The target was the GxxExxY protein from Candidatus Magasanikbacteria.

Target sequence: MRRVELLHRELSYTVRGILYTVHNYLGQHRNEKQYCDAIERGLQVKEVPYVREFALPPSFDGERKGRNRVDFLVDDSIIVEVKAIPRLTRNAYHQCMRYLVSSGKELCFLVNFYPDNLYIKRILNPNLLKKNQ

Starting minibinder: EEETEEDAMFKAQEKKFKKVRKRMRKVAKKILKKLGLSMSEEVVEELTLSLLDSYFGGQAAEERRRRRRQ

The two are predicted to dock like this:
């Protein structure tokens, strides 16, 4: 039985709804701060708990505190990483996987507002897949 | 007006999103049934999400495309 599509289902819909609203309202050609400001307002209006610029634990011994920050940790559950760049890279995807592993969270939305259609990539913590072994 | 236009958009969005989500889930189930495909919760949910992304993403892009044609 595949349970990964149902992970944090209702919170995921709430977050997606906020992202779609921000995309429709602001359109293209804004910077990441503008998109994040609007997302934060959406979370506030919907009374969803969150931490903005959440500092992750160091990924290795000696790494400086605060070097790894995610744009949002929503309801202590979903990481949201916001981009406004022409093209997402594999490095951005792998960075989100590392964020999940270091934080212990299960789900990340990697979001790019640059393209005409809002791009939302759903990334699962690789450790979830290992639990079934 | 005490609230920004942005705030009003977020307050109105919840009703619209819930309504469209219910509609897309019904559409997803109808498609899967017609094609004789799996009706598991995971498959229904995956198709529902795909339909939602098309609806909201395509709606904004189509509106911008229509403006450019004028």
């Amino acid at each position: 039985m595949r349970r990964v599509e149902l992970l944090h289902r209702e919170l995921s819909y709430t977050v997606r709804g906020i992202l779609y609203t921000v995309h429709n309202y602001l359109g293209q050609h804004r910077n990441e701060k503008q998109y994040c400001d609007a997302i934060e307002r959406g979370l506030q209006v919907k009374e969803v708990p969150y931490v903005r610029e959440f500092a992750l634990p160091p990924s290795f011994d000696g790494e400086r505190k605060g070097r790894n920050r995610v744009d949002f940790l929503v309801d202590d559950s979903i990481i949201v990483e916001v981009k406004a760049i022409p093209r997402l890279t594999r490095n951005a995807y792998h960075q989100c996987m590392r964020y999940l592993v270091s934080s212990g969270k299960e789900l990340c939305f990697l979001v790019n507002f640059y393209p005409d259609n809002l791009y939302i990539k759903r990334i699962l913590n690789p450790n979830l897949l290992k639990k079934n072994q | 007006e005490e609230e920004t236009e942005e705030d009003a958009m977020f307050k109105a969005q919840e009703k619209k999103f819930k309504k469209v989500r219910k509609r897309m889930r019904k559409v997803a189930k109808k498609i899967l049934k017609k094609l004789g495909l799996s009706m598991s919760e995971e498959v229904v949910e995956e198709l529902t999400l795909s339909l939602l992304d098309s609806y909201f993403g395509g709606q904004a892009a189509e509106e911008r495309r229509r403006r450019r044609r004028q």

Every structure and effect on binding described here was computed, not measured in an experiment.

The first trial made two replacements in the binder: F to M at position 10 and L to M at position 49. F10 had nestled among target residues I18, T21, V22, R41, G42 and V45, while L49 lay against the target's Y13 and R16. The pair was predicted to be harmful and was dropped. The variant could not be placed reliably on the target, so its contacts offered no explanation.

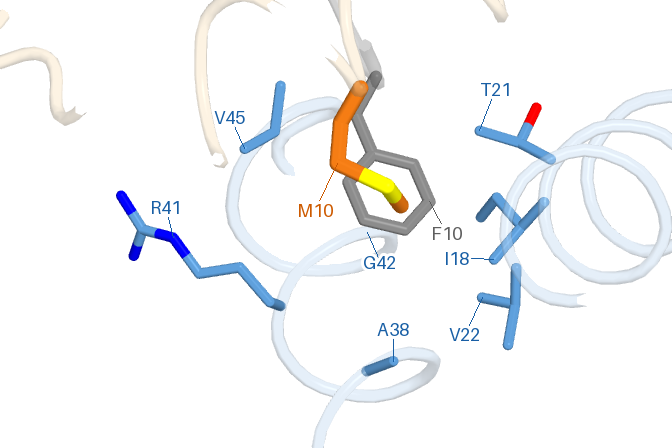
F to M at position 10, with the old side chain gray, the new one orange, and target residues including I18, T21 and V22 blue. Only one of the repeated predictions is pictured each time, with dashes for its possible hydrogen bonds; the text goes by what most predictions agree on, which may be fewer bonds.

Trial 2 tried R to K at position 21 and E to N at position 41. Binder R21 had formed a salt bridge with target E10, and binder E41 another with target R9. The modelled interaction got weaker, leaving the starting design as the current lead. No dependable structure emerged, though disturbed charge pairing was a plausible cause.

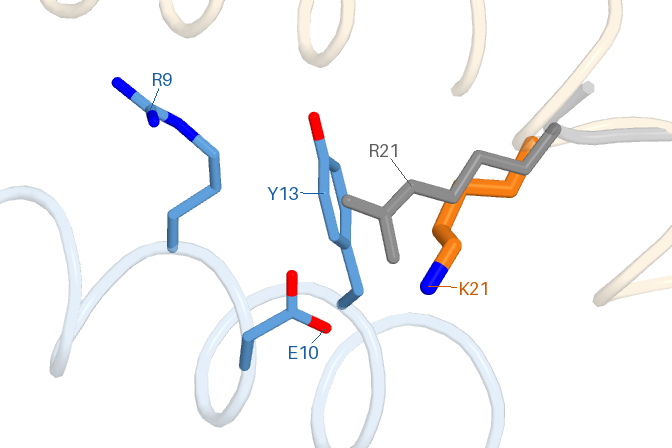
R to K at position 21, beside target R9, E10 and Y13.

Next came E to V at position 6 and M to G at position 9. Both old residues had touched target Y25, with E6 also reaching target R41 and M9 target T21. The replacements were predicted to be harmless but were not kept. V6 held only Y25 and G9 merely grazed T21, suggesting that the lost contacts had contributed little.

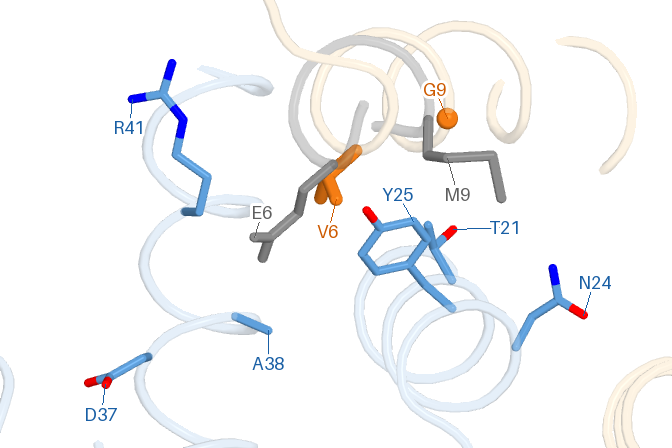
E to V at position 6 and M to G at position 9, near target T21, Y25 and R41.

Trial 4 changed E to I at position 5, where the glutamate had just brushed target Y25. Predicted binding stayed about level, and the current lead stood. The isoleucine made no lasting contact, which probably explained the indifference.

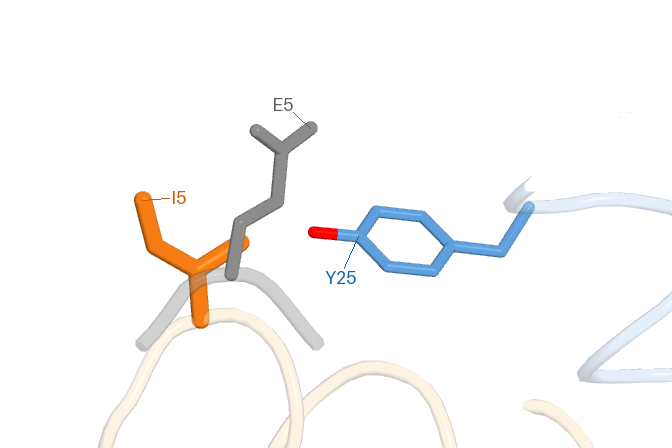
E to I at position 5, near target Y25.

Trial 5 combined F to Y at position 10, in the pocket around target I18 and V22, with L to Q at position 52, which had rested on target Y13. The result was a predicted loss, and both were discarded. The binder's placement became uncertain. Either replacement might have put a polar group where a greasy surface fitted better.

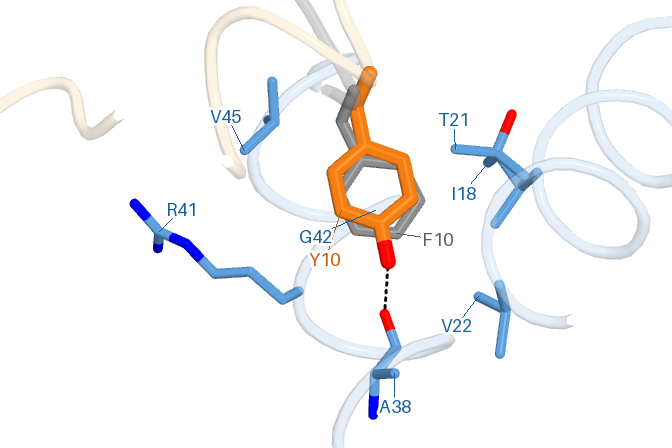
F to Y at position 10, among target I18, T21, V22 and V45.

Trial 6 brought M to F at position 9, E to H at position 46 and F to M at position 56. The old residues had sat, respectively, against target T21 and Y25, near the like charge of target E5, and on target Y20. The modelled interaction got stronger, and this became the current lead. F9 covered target N24 as well as T21 and Y25, H46 had no steady partner, and M56 stayed on Y20. Binder Q13 also gained a hydrogen bond to N24. Broader packing and reduced repulsion could both have contributed.

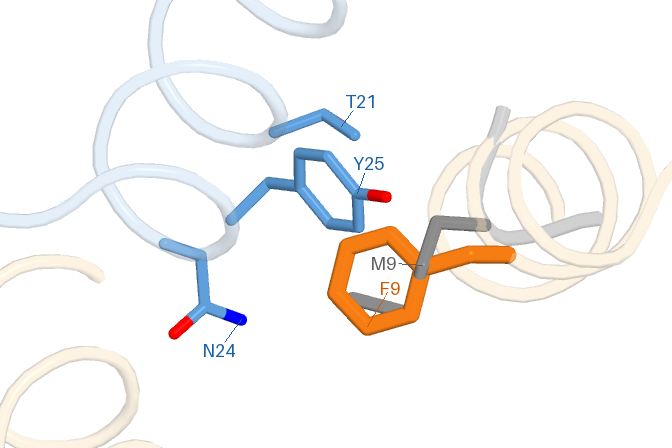
M to F at position 9, beside target T21, N24 and Y25.

In trial 7, E to L at position 14 came with Q to N at position 59. Binder E14 had formed a salt bridge with target K46, whereas Q59 scarcely reached target N24. The pair was predicted to be helpful and was carried forward. L14 lay against target G17, I18 and K46, while N59 made no regular contact. Covering this nonpolar patch may have been worth more than the salt bridge.

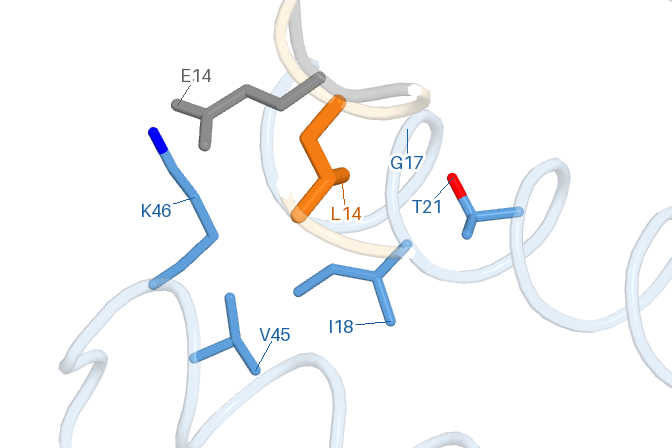
E to L at position 14, near target G17, I18 and K46.

Trial 8 revisited L to M at position 49 alone, where leucine touched target Y13 and R16. There was essentially no predicted change, so leucine stayed. Methionine kept the same partners. This pointed to position 10 as the likelier problem in the first trial, although the surrounding design had since changed.

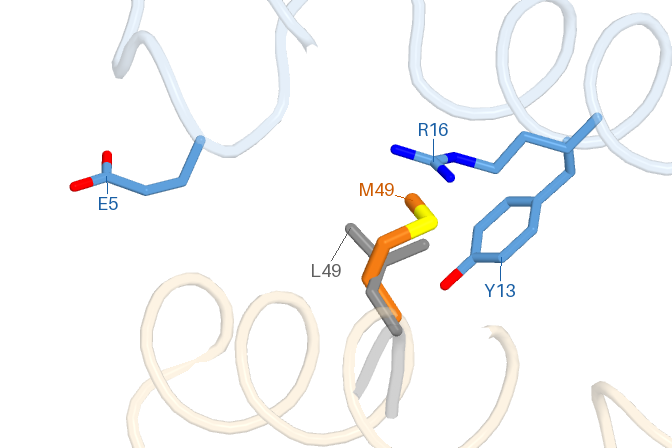
L to M at position 49, beside target Y13 and R16.

Trial 9 made one replacement, E to L at position 6. The glutamate had leaned on target Y25 and R41, forming a salt bridge with the latter. A predicted gain made this the current lead. Leucine kept both neighbors, and binder F10 gained contact with target I18 and R41. A nonpolar side chain probably suited the tyrosine ring and the carbon stem of the arginine, a residue that the shorter valine of trial 3 had not reached.

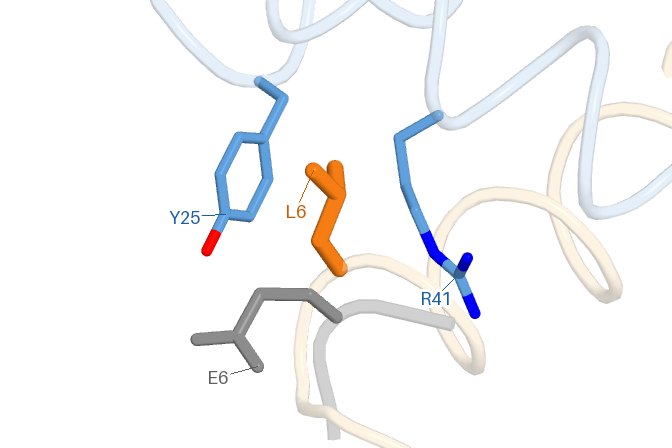
E to L at position 6, beside target Y25 and R41.

Trial 10 introduced D to W at position 7, R to Y at position 21 and E to F at position 41. The old residues had formed salt bridges with target R41, E10 and R9, respectively. The predicted loss was large, and the set was rejected. With no trustworthy structure, the cause remained uncertain, but trading three charge pairs for bulky rings was a likely one.

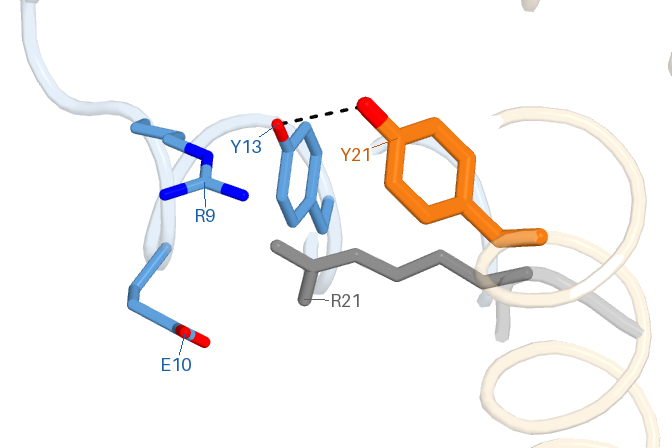
R to Y at position 21, near target R9, E10 and Y13.

Trial 11 changed R to K at position 64. The arginine had hydrogen bonded to target H23 and the backbone of target D116, while also pairing with that aspartate's charge. The replacement was predicted to be harmless and was not adopted. Lysine preserved the salt bridge and found a hydrogen bond to target Q28, apparently a fair exchange.

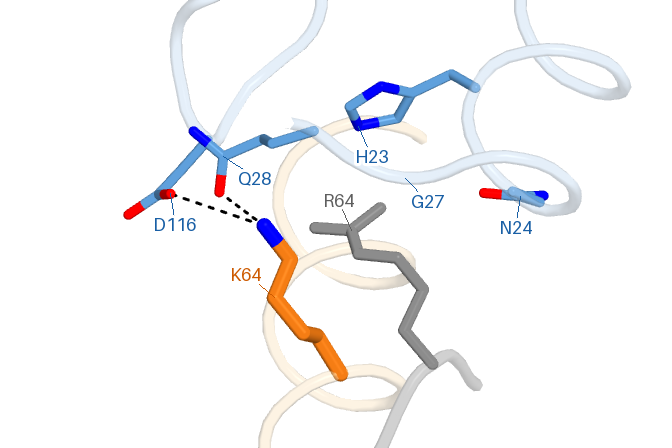
R to K at position 64, near target H23, Q28 and D116.

Trial 12 paired L to F at position 52 with A to G at position 60. Binder L52 had touched target Y13, and A60 had skimmed target H23 and N24. Together the replacements strengthened the modelled interaction and entered the current lead. F52 spanned target Y13 and Y20, while G60 only grazed N24. A ring reaching both tyrosines was an appealing explanation, though neither replacement was tried alone.

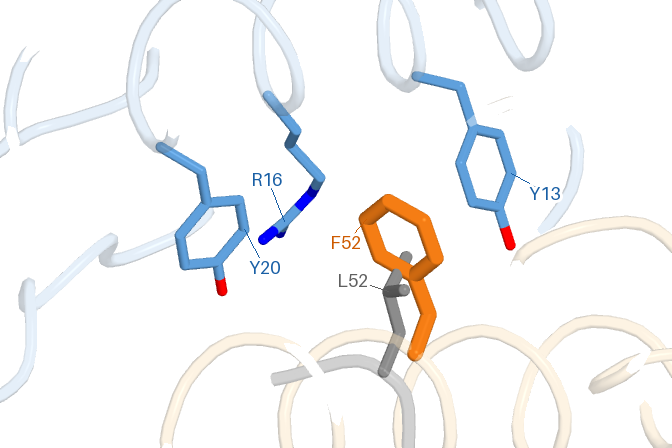
L to F at position 52, beside target Y13, R16 and Y20.

Trial 13 tried E to Q at position 42, where glutamate had contacted target R3, E5 and L6, with a salt bridge to R3. Predicted binding hardly moved, and glutamate remained. Glutamine touched only R3, hinting that the other contacts added little overall.

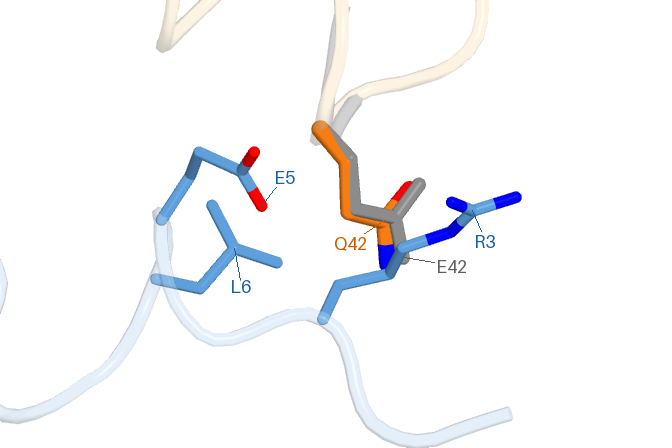
E to Q at position 42, near target R3, E5 and L6.

In trial 14, E to S at position 2 accompanied M to T at position 56. Binder E2 had no consistent partner, and M56 lay on target Y20. The pair was predicted to be harmless and was left out. S2 remained unengaged and T56 still reached Y20, so a large side chain seemed unnecessary there.

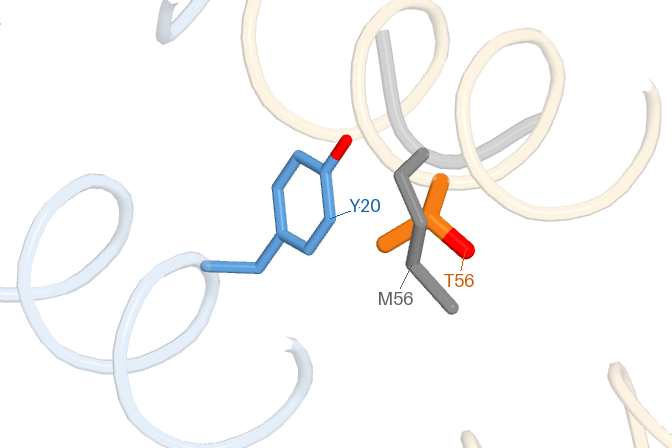
M to T at position 56, beside target Y20.

Trial 15 changed T to K at position 48, where threonine had made only glancing contact with target Y13. This was predicted to be harmful, so threonine stayed. Lysine actually sat more fully against Y13, so the contacts did not explain the loss.

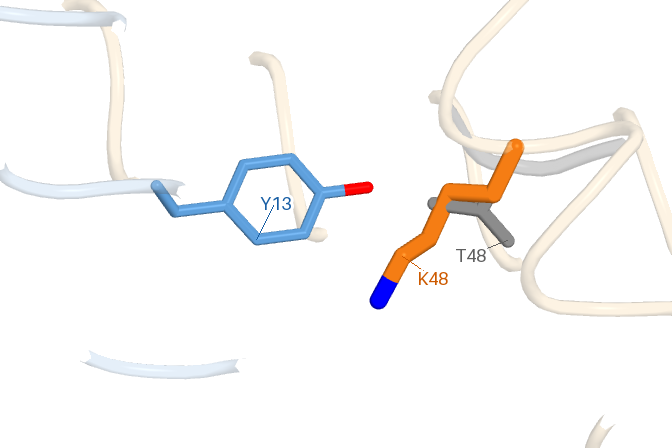
T to K at position 48, beside target Y13.

Trial 16 combined E to Q at position 5 with F to S at position 9. Both old residues had touched target Y25, and F9 also covered target T21 and N24. The modelled interaction weakened, and the current lead was retained. Q5 kept its contact, but S9 hardly reached the target, and binder Q13 and L14 lost contacts too. Removing the ring was the likelier cause. Shrinking this position had been tolerated in trial 3, but that design had no ring there to lose.

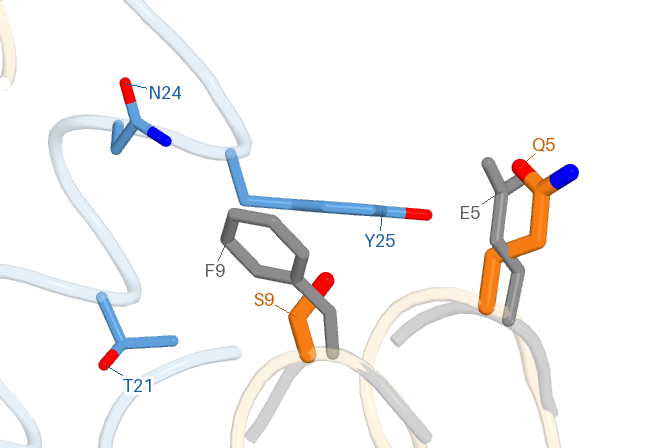
F to S at position 9 and E to Q at position 5, near target T21, N24 and Y25.

Trial 17 returned to R to K at position 64. By then the arginine hydrogen bonded to target H23, N24 and the backbone of D116, and still formed its salt bridge with D116. Once again the replacement was predicted to be harmless, and arginine stayed. Lysine kept the hydrogen bond to H23 and lay against target H23, N24 and G27 but let go of D116, suggesting that this charge pair was dispensable.

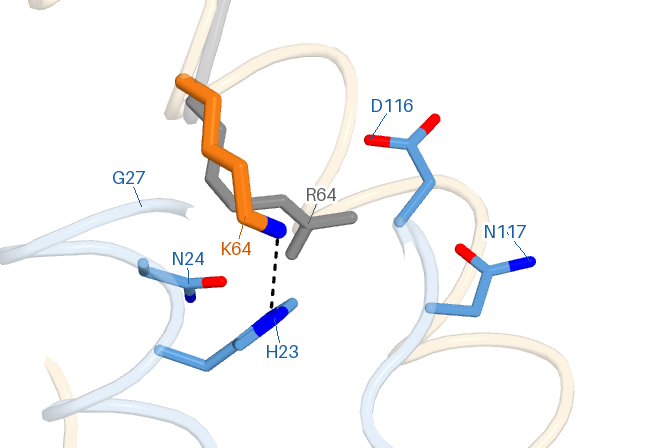
R to K at position 64, near target H23, N24, G27 and D116.

Trial 18 tried L to D at position 14 and E to K at position 41. Binder L14 had covered target G17, I18 and K46, while E41 touched target L6 and paired with target R9. A predicted loss followed, and neither was kept. D14 formed a salt bridge with K46 but gave up the packing, and K41 had no stable contact. Uncovering the nonpolar patch and reversing a charge near R9 could each have hurt.

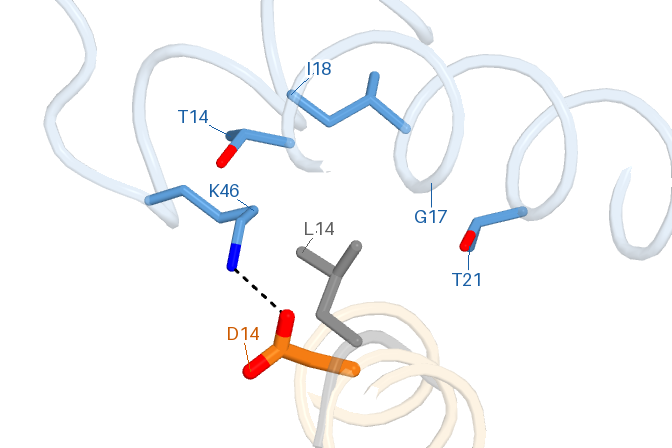
L to D at position 14, near target G17, I18 and K46.

The best design overall was the one from trial 12, predicted to bind far better than the starting minibinder. It carried the new residues L6, F9, L14, H46, F52, M56, N59 and G60.

Final minibinder: EEETELDAFFKAQLKKFKKVRKRMRKVAKKILKKLGLSMSEEVVEHLTLSLFDSYMGGNGAEERRRRRRQ

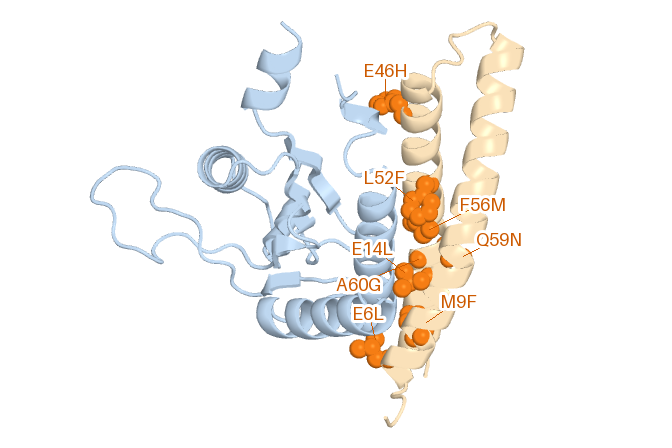
The whole final complex, with the target pale blue, the binder pale orange, and the side chains that differ from the start as orange spheres.

Against this target, the predictions favored sizeable nonpolar side chains along the binder's first helix: leucine at 6 against target Y25 and R41, phenylalanine at 9 over target T21, N24 and Y25, phenylalanine at 10 in the pocket by target I18 and V22, and leucine at 14 over target G17 and I18. On the second helix, they favored a design with phenylalanine at 52, spanning target Y13 and Y20. Only the gain at position 6 was isolated by a single replacement. Around this core, they favored keeping binder D7, R21 and E41 paired with target R41, E10 and R9, while binder positions 42, 49, 56 and 64 tolerated the alternatives tried.

The predictions argued against lysine at 48 and against combinations that disturbed those three charge pairs, replaced the phenylalanine at 9 or 10, or put a polar residue at 14 or 52. A salt bridge was not automatically the better choice, however: at positions 6 and 14, designs with leucine were predicted to bind better than those with an acid facing the target's positive charge.